User: The target is a DUF4097 family beta strand repeat-containing protein from Streptomyces: MPTIRLIEAFVTLPAGSSLAVVTTSADTTVYGDLARLSVHSVSGDVTAQTVRVLETDTTSGDIAAETVTGELAARSVSGDVQVFSYQGDTANATTVSGDISLSATAQATGFITANSVSGDVHVTGAGHLTPRVHSVSGYALAH

The starting binder is a nanobody: QVQLQESGGGLVQPGGSLRLSCAASGTLIESLFVGWYRQAPGKERELVASINTPGLTKYAESVEGRFTISRDNVKNTLYLQMNSLKPEDTAMYYCRDIKEKSWGQGTQVTVSS

A model of the two together, with the target as the first chain:
């Protein structure tokens, strides 16, 4: 059996571009500002800096974004979901066992929904909103 | 496993300066996407400044022009140079890699006359 090797791809795009990535195990790391990032992976982690629309689906890969300015749609089975500066108008994060942490700013509007089965769910900075947070067997807290 | 330790906080008068340090272990600071965050009493935690792995910096609007994020790859340490400090900069300051799953203890900065 041939040994699978690590492959790294480096791509440079204009600011405000859109990118769609499909991997099995490769991590996706994006720096700079994107209008849209869509990532589907099994075990690859997703790291983004500033994205207007972030759409991610992993099985075990973790999802982390510094700033989301428009829409968040993040799903994982066991990977964690973290957004450090959420300023958007629609957020939906769902895990089975991964934790969800979403820190909203005063600019955030609209709806925030975050659900897990057994992970912990923390939504902060959303006191001016009515976030919907739930975990069947983990902790869920919204401020 | 990445470990980051904050230090350098203290009490300072308005208009003064402080430099916060964030010492990294378990990895190289230049390989991280790290940021400084702060939380004032009764307020939400907010991003102050970040430096991505290639070295591009970003700042919150409230600190731009007054704060400078940098890293020293020889000392494996992230810095936040804070100049022209104001009372509203009073907060607990944290450094954190974007992939880190928990917050550290932080270092307190108090700006008071």
């Amino acid at each position: 059996m041939p040994t699978i090797r690590l492959i790294e791809a480096f791509v440079t795009l204009p600011a405000g571009s859109s990118l769609a990535v499909v991997t099995t195990s490769a991590d996706t790391t994006v720096y700079g500002d994107l209008a849209r990032l869509s990532v589907h992976s099994v075990s690859g982690d997703v790291t983004a800096q500033t994205v207007r629309v972030l759409e991610t689906d992993t099985t075990s890969g973790d999802i982390a974004a510094e700033t989301v300015t428009g829409e968040l749609a993040a799903r994982s089975v066991s990977g964690d979901v973290q957004v450090f500066s959420y300023q958007g108008d629609t957020a939906n994060a769902t895990t089975v066992s991964g934790d969800i942490s979403l820190s909203a700013t005063a600019q955030a509007t609209g709806f925030i929904t975050a659900n897990s089965v057994s992970g912990d769910v923390h939504v902060t900075g959303a006191g001016h909103l009515t976030p919907r947070v739930h975990s069947v067997s983990g902790y869920a807290l919204a401020h | 496993q990445v470990q980051l330790q904050e230090s350098g906080g203290g009490l300072v008068q308005p208009g003064g300066s402080l430099r916060l340090s964030c010492a990294a272990s378990g990895t190289l600071i230049e390989s991280l996407f790290v940021g400084w965050y702060r939380q004032a009493p009764g307020k939400e935690r907010e991003l102050v400044a970040s430096i991505n792995t290639p070295g591009l910096t970003k700042y919150a609007e409230s600190v731009e022009g007054r704060f400078t994020i940098s890293r020293d790859n020889v000392k494996n340490t992230l810095y936040l140079q804070m100049n022209s400090l104001k009372p509203e900069d009073t907060a607990m300051y944290y450094c954190r890699d974007i992939k880190e799953k928990s917050w550290g203890q932080g270092t307190q900065v108090t700006v008071s006359s």

Where do they meet?

Reply: Every structure and binding outcome here is computed, not measured. Numbering is sequential along each chain, not by an antibody scheme.

The binder's CDR1 and CDR2 cover target Tyr31, Gln49 and Glu66, while CDR3 and the framework surround target Phe84. Binder lysines pair with target Asp33, Asp62 and Asp80. Each step is compared with the reference, the best design so far.

User: Assume L32N, F33L, N52A and L56N are introduced. Is binding predicted to drop?

Reply: No, it's predicted to rise, and this becomes the reference. Binder Leu33 keeps phenylalanine's packing against target Gln49 and Glu66 but leaves Tyr31, which Asn32 now grazes. Ala52 gives up a hydrogen bond to target Gln49, while Asn56 gains a backbone-mediated one. Binder Thr53, Pro54 and Lys58 also lose contacts, so the gain has no obvious source.

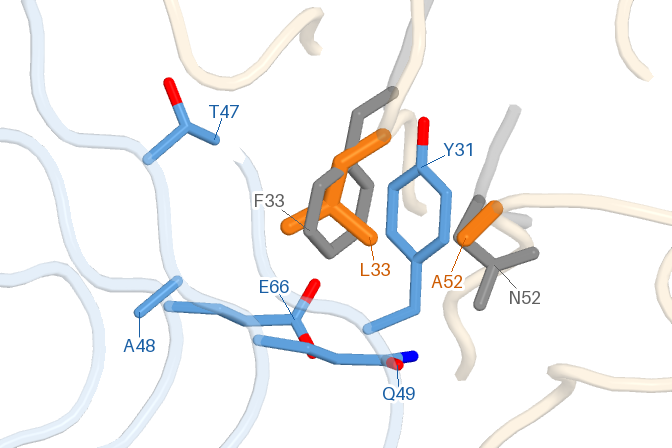
F33L and N52A, with old side chains gray, new ones orange, and target residues including Tyr31, Gln49 and Glu66 blue. Each close-up shows one of several predicted models, with close polar atoms joined by dashes; only those that persist from model to model count as bonds in the text.

User: True or false: S50A, N56R, R96K and K99S would cost some predicted binding.

Reply: True, the predicted loss is large. In the reference, binder Ser50 and Asn56 hydrogen-bond to target Glu66 and Gln49, and Arg96 rests on Phe84. The variant can't be placed reliably. Alanine's lack of a hydroxyl may matter, but no edit is isolated.

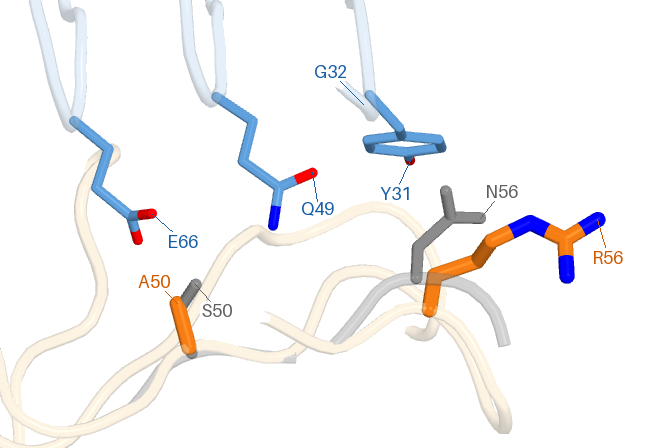
N56R and S50A overlaid on the reference pose, near target Tyr31, Gln49 and Glu66.

User: Is the N56Y, R96F, I98L, K99Q variant expected to bind more tightly than the reference?

Reply: No, less tightly, by prediction. Binder Tyr56 trades the backbone hydrogen bond to target Gln49 for packing against Tyr31 and Gly32. Leu98 still covers target Ala64, Ala65 and Glu66 but misses Phe84. Binder Phe96 and Arg45 touch that ring and Gln99 settles against target Thr47, apparently without compensating.

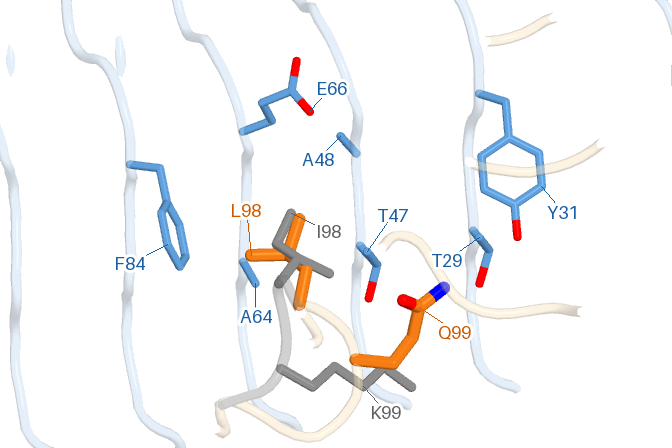
I98L and K99Q beside target Thr47, Ala64, Glu66 and Phe84.

User: I'm worried S50G, T53I, R96K and D97G might wreck binding. Should I be?

Reply: Yes, binding is predicted to worsen sharply. The edits replace the binder's Ser50 at target Glu66, Thr53 at Tyr31 and Arg96 at Phe84; Asp97 has no stable contact. With no dependable model of the complex, the new contacts are unknown.

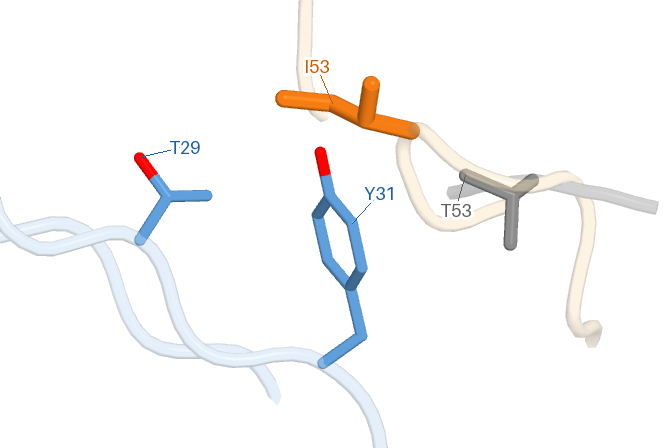
T53I superimposed on the reference pose, beside target Thr29 and Tyr31.

User: Would the L33M, S50D, T53A variant be expected to outcompete the reference?

Reply: No, it's predicted to lose badly. Binder Leu33 and Ser50 normally meet target Glu66, and Thr53 lies against Tyr31. The variant's placement is uncertain, though an aspartate near Glu66 could be repelled.

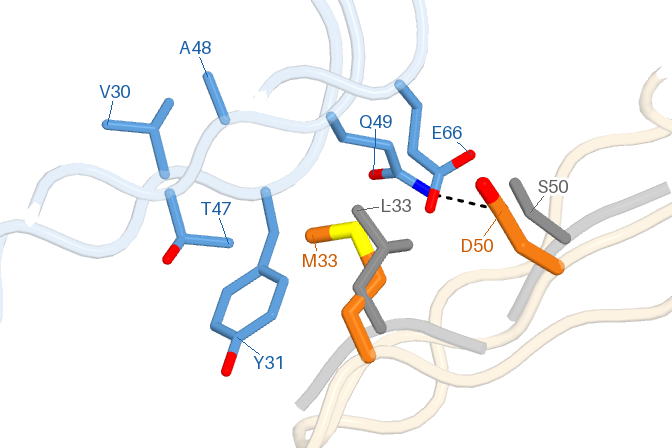
L33M and S50D with target Tyr31, Gln49 and Glu66.

User: Imagine a version differing from the reference only by S50G. How would its predicted affinity compare?

Reply: Predicted affinity is far lower. Glycine removes the hydroxyl that bonds to target Glu66, and no convincing pose remains. This lone edit suggests that the bond is an anchor, although added backbone flexibility could contribute.

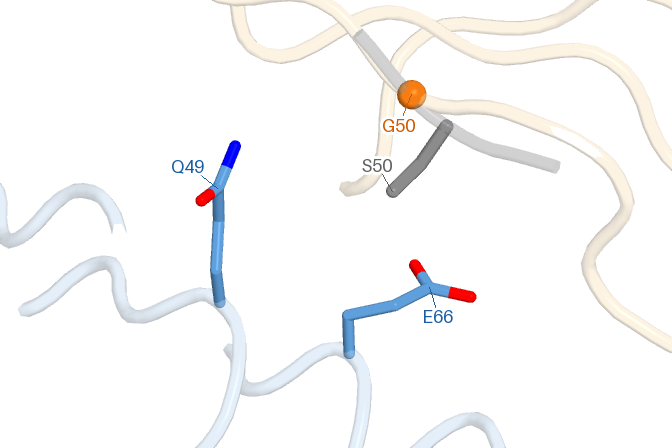
S50G beside target Gln49 and Glu66.

User: Assume N32H, R96L, D97S and I98F are introduced. Is binding predicted to drop?

Reply: Yes, it's predicted to drop. Binder Phe98 reaches target Glu66 and Phe84 but loses isoleucine's fit against Ala64 and Ala65, perhaps through bulk. His32, Leu96 and Ser97 behave much like their predecessors. Binder Trp103 leaves target Phe84 and Leu33 leaves Glu66, though Lys99 gains a salt bridge to target Asp27.

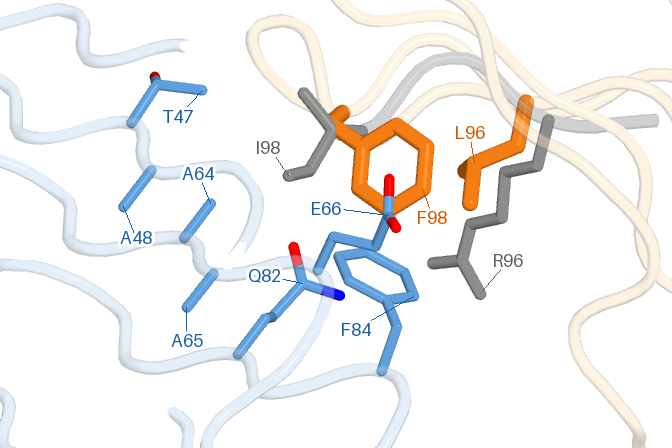
I98F and R96L near target Ala64, Ala65, Glu66 and Phe84.

User: True or false: L33F, S50D, K99L and E100K would cost some predicted binding.

Reply: True, much of the predicted binding is lost. Binder Lys99 and Glu100 only brush the target in the reference, whereas Leu33 and Ser50 engage its Glu66. No trustworthy pose emerges, so charge repulsion from Asp50 is only a suspect.

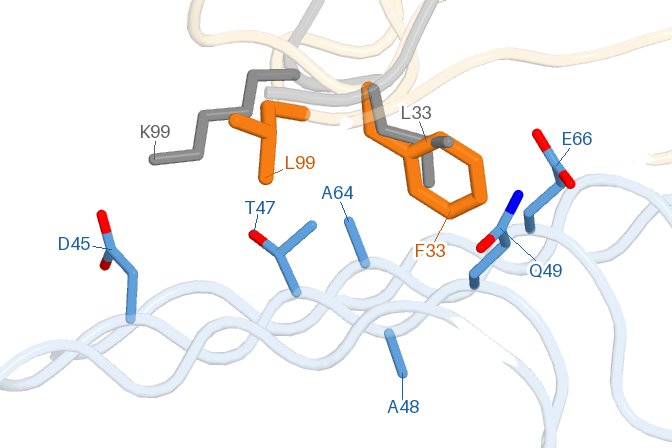
L33F and K99L overlaid on the reference pose, near target Thr47, Gln49 and Glu66.

User: Is the T57I variant expected to bind more tightly than the reference?

Reply: Yes, it's predicted to bind more tightly, and the edit carries forward. Neither threonine nor isoleucine at this CDR2 position touches the target consistently, so contacts don't explain the gain.

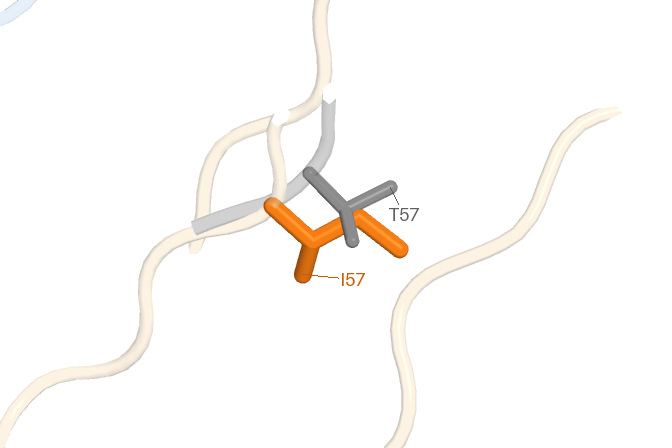
T57I, with no target residue close enough to draw.

User: I'm worried V34L and T53P might wreck binding. Should I be?

Reply: No, they're predicted to enhance it, and both join the reference. Binder Thr53 by now only skims target Tyr31, whereas Pro53 sits against it. Proline suits aromatic rings and may stiffen CDR2. Position 34 in CDR1 has no lasting target contact either way, but may share the credit.

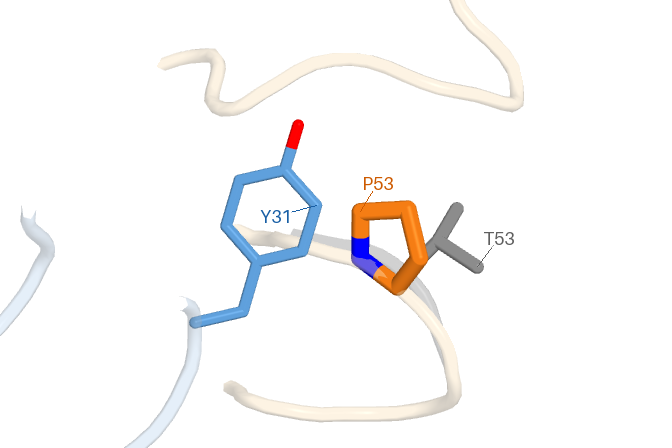
T53P beside target Tyr31.

User: Would the S31K, R96Q, I98T variant be expected to outcompete the reference?

Reply: Yes, the predictions suggest it would, and it becomes the reference. Binder Lys31 keeps serine's backbone hydrogen bond to target Tyr31. Gln96 stays on target Phe84 but drops the bond to Gln82, and the smaller Thr98 retains only Ala64 and Phe84.

Meanwhile, binder Lys99 forms a salt bridge with target Asp27, Lys101 meets Gln82, and Glu44 meets Gly125. Smaller CDR3 side chains may let their neighbours settle closer, but the edits' effects can't be separated.

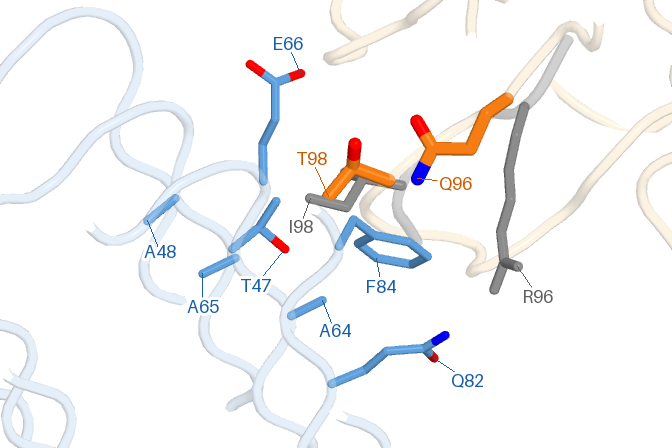
I98T and R96Q with target Ala64, Glu66, Gln82 and Phe84.

User: Imagine a version differing only by L33T, K58Y, Q96I and K101R. How would its predicted affinity compare?

Reply: It's predicted to be much lower. In the reference, binder Leu33 nestles among target Tyr31, Gln49 and Glu66, Gln96 touches Phe84, Lys58 pairs with Asp33, and Lys101 with Asp62 and Asp80. Tyrosine can't keep a salt bridge and arginine reshapes one, but without a reliable pose the cause stays open.

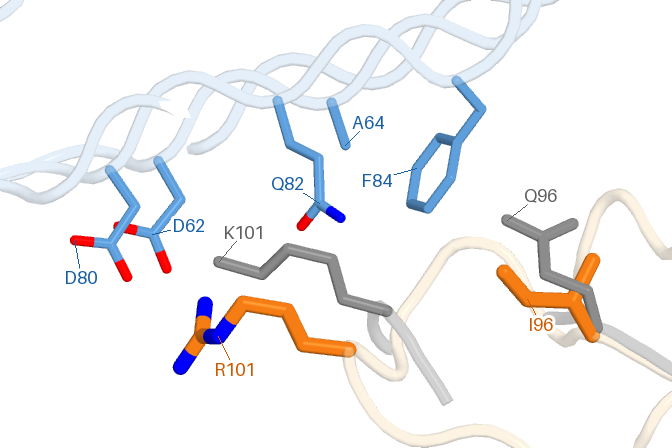
K101R and Q96I superimposed on the reference pose, near target Asp62, Asp80 and Phe84.

User: Assume P53R and K101P are introduced. Is binding predicted to drop?

Reply: Yes, it's predicted to drop steeply. The binder gives up the proline on target Tyr31 and the lysine that bridges Asp62 and Asp80 while lying along Ala64, Gln82 and Phe84. Pro101 has neither that charge nor that reach. The variant finds no settled position, and either edit could be responsible.

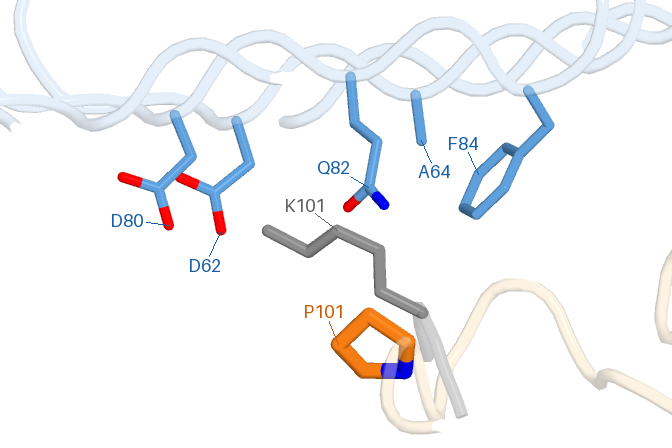
K101P overlaid on the reference pose, beside target Asp62, Asp80 and Gln82.

User: True or false: S50T and N56F would cost some predicted binding.

Reply: True, a large loss is predicted. Binder Ser50 now bonds to both target Gln49 and Glu66, while Asn56 lies against Tyr31 and Gly32 and keeps its backbone bond to Gln49. Threonine's extra methyl or phenylalanine's ring may crowd this patch, but the model is too uncertain to tell.

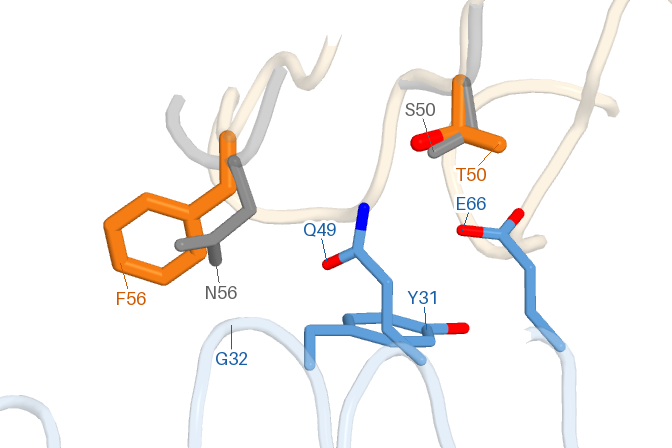
N56F and S50T placed on the reference pose, with target Tyr31, Gly32, Gln49 and Glu66.

User: Is the variant with S50D alone expected to bind more tightly than the reference?

Reply: No, it's predicted to bind far less tightly. Binder Asp50 still bonds to target Gln49, but puts a negative charge beside Glu66, where serine donates a hydrogen bond. Binder Asn56 also loses its hold on target Tyr31, Gly32 and Gln49, suggesting that repulsion dislodges CDR2.

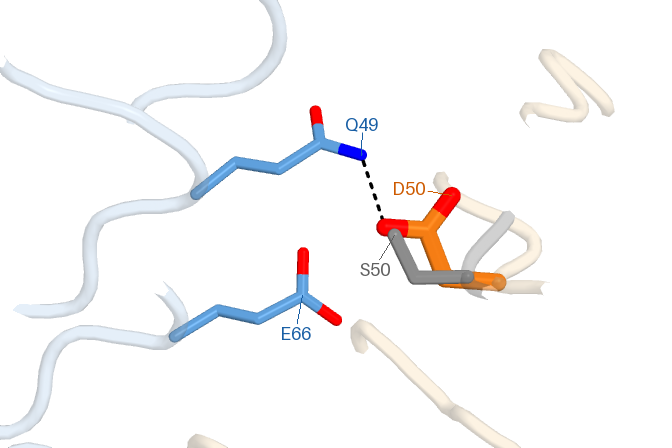
S50D beside target Gln49 and Glu66.

User: Which design comes out best?

Reply: The one carrying S31K, L32N, F33L, V34L, N52A, T53P, L56N, T57I, R96Q and I98T. It has a confidently modelled interface and is predicted to bind far better than the start: QVQLQESGGGLVQPGGSLRLSCAASGTLIEKNLLGWYRQAPGKERELVASIAPPGNIKYAESVEGRFTISRDNVKNTLYLQMNSLKPEDTAMYYCQDTKEKSWGQGTQVTVSS

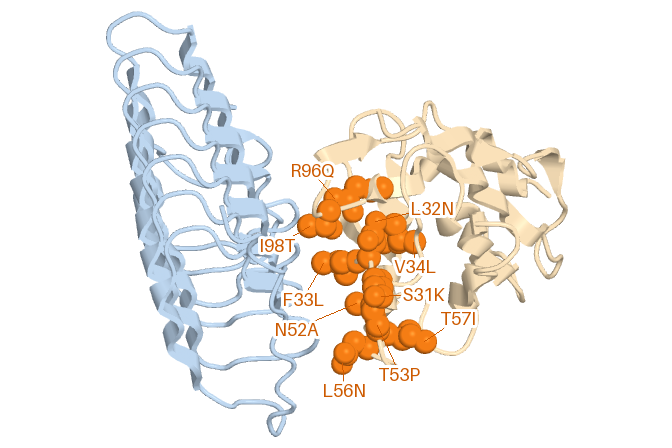
The final complex, with the target pale blue, the binder pale orange, and side chains that differ from the start as orange spheres.

User: What does this target want from a binder?

Reply: The predictions favor serine at binder position 50, a small hydrogen-bond donor for target Gln49 and Glu66. Around target Tyr31, they favor the combination of Leu33, Ala52, Pro53 and Asn56, with Ile57 helping for reasons the contacts don't show.

Target Phe84 is enclosed by binder Tyr37, Trp103, Gln96 and Thr98, pairing framework aromatics with modest CDR3 side chains. Lysines serve the target's aspartates: Lys58 for Asp33, Lys99 for Asp27, and Lys101 for Asp62 and Asp80.

The predictions argue most clearly against replacing Ser50, where glycine or aspartate alone is very costly. Variants with aromatics at 56 or 98, or without Lys58 or Lys101, also fare worse, though those edits only appear alongside others.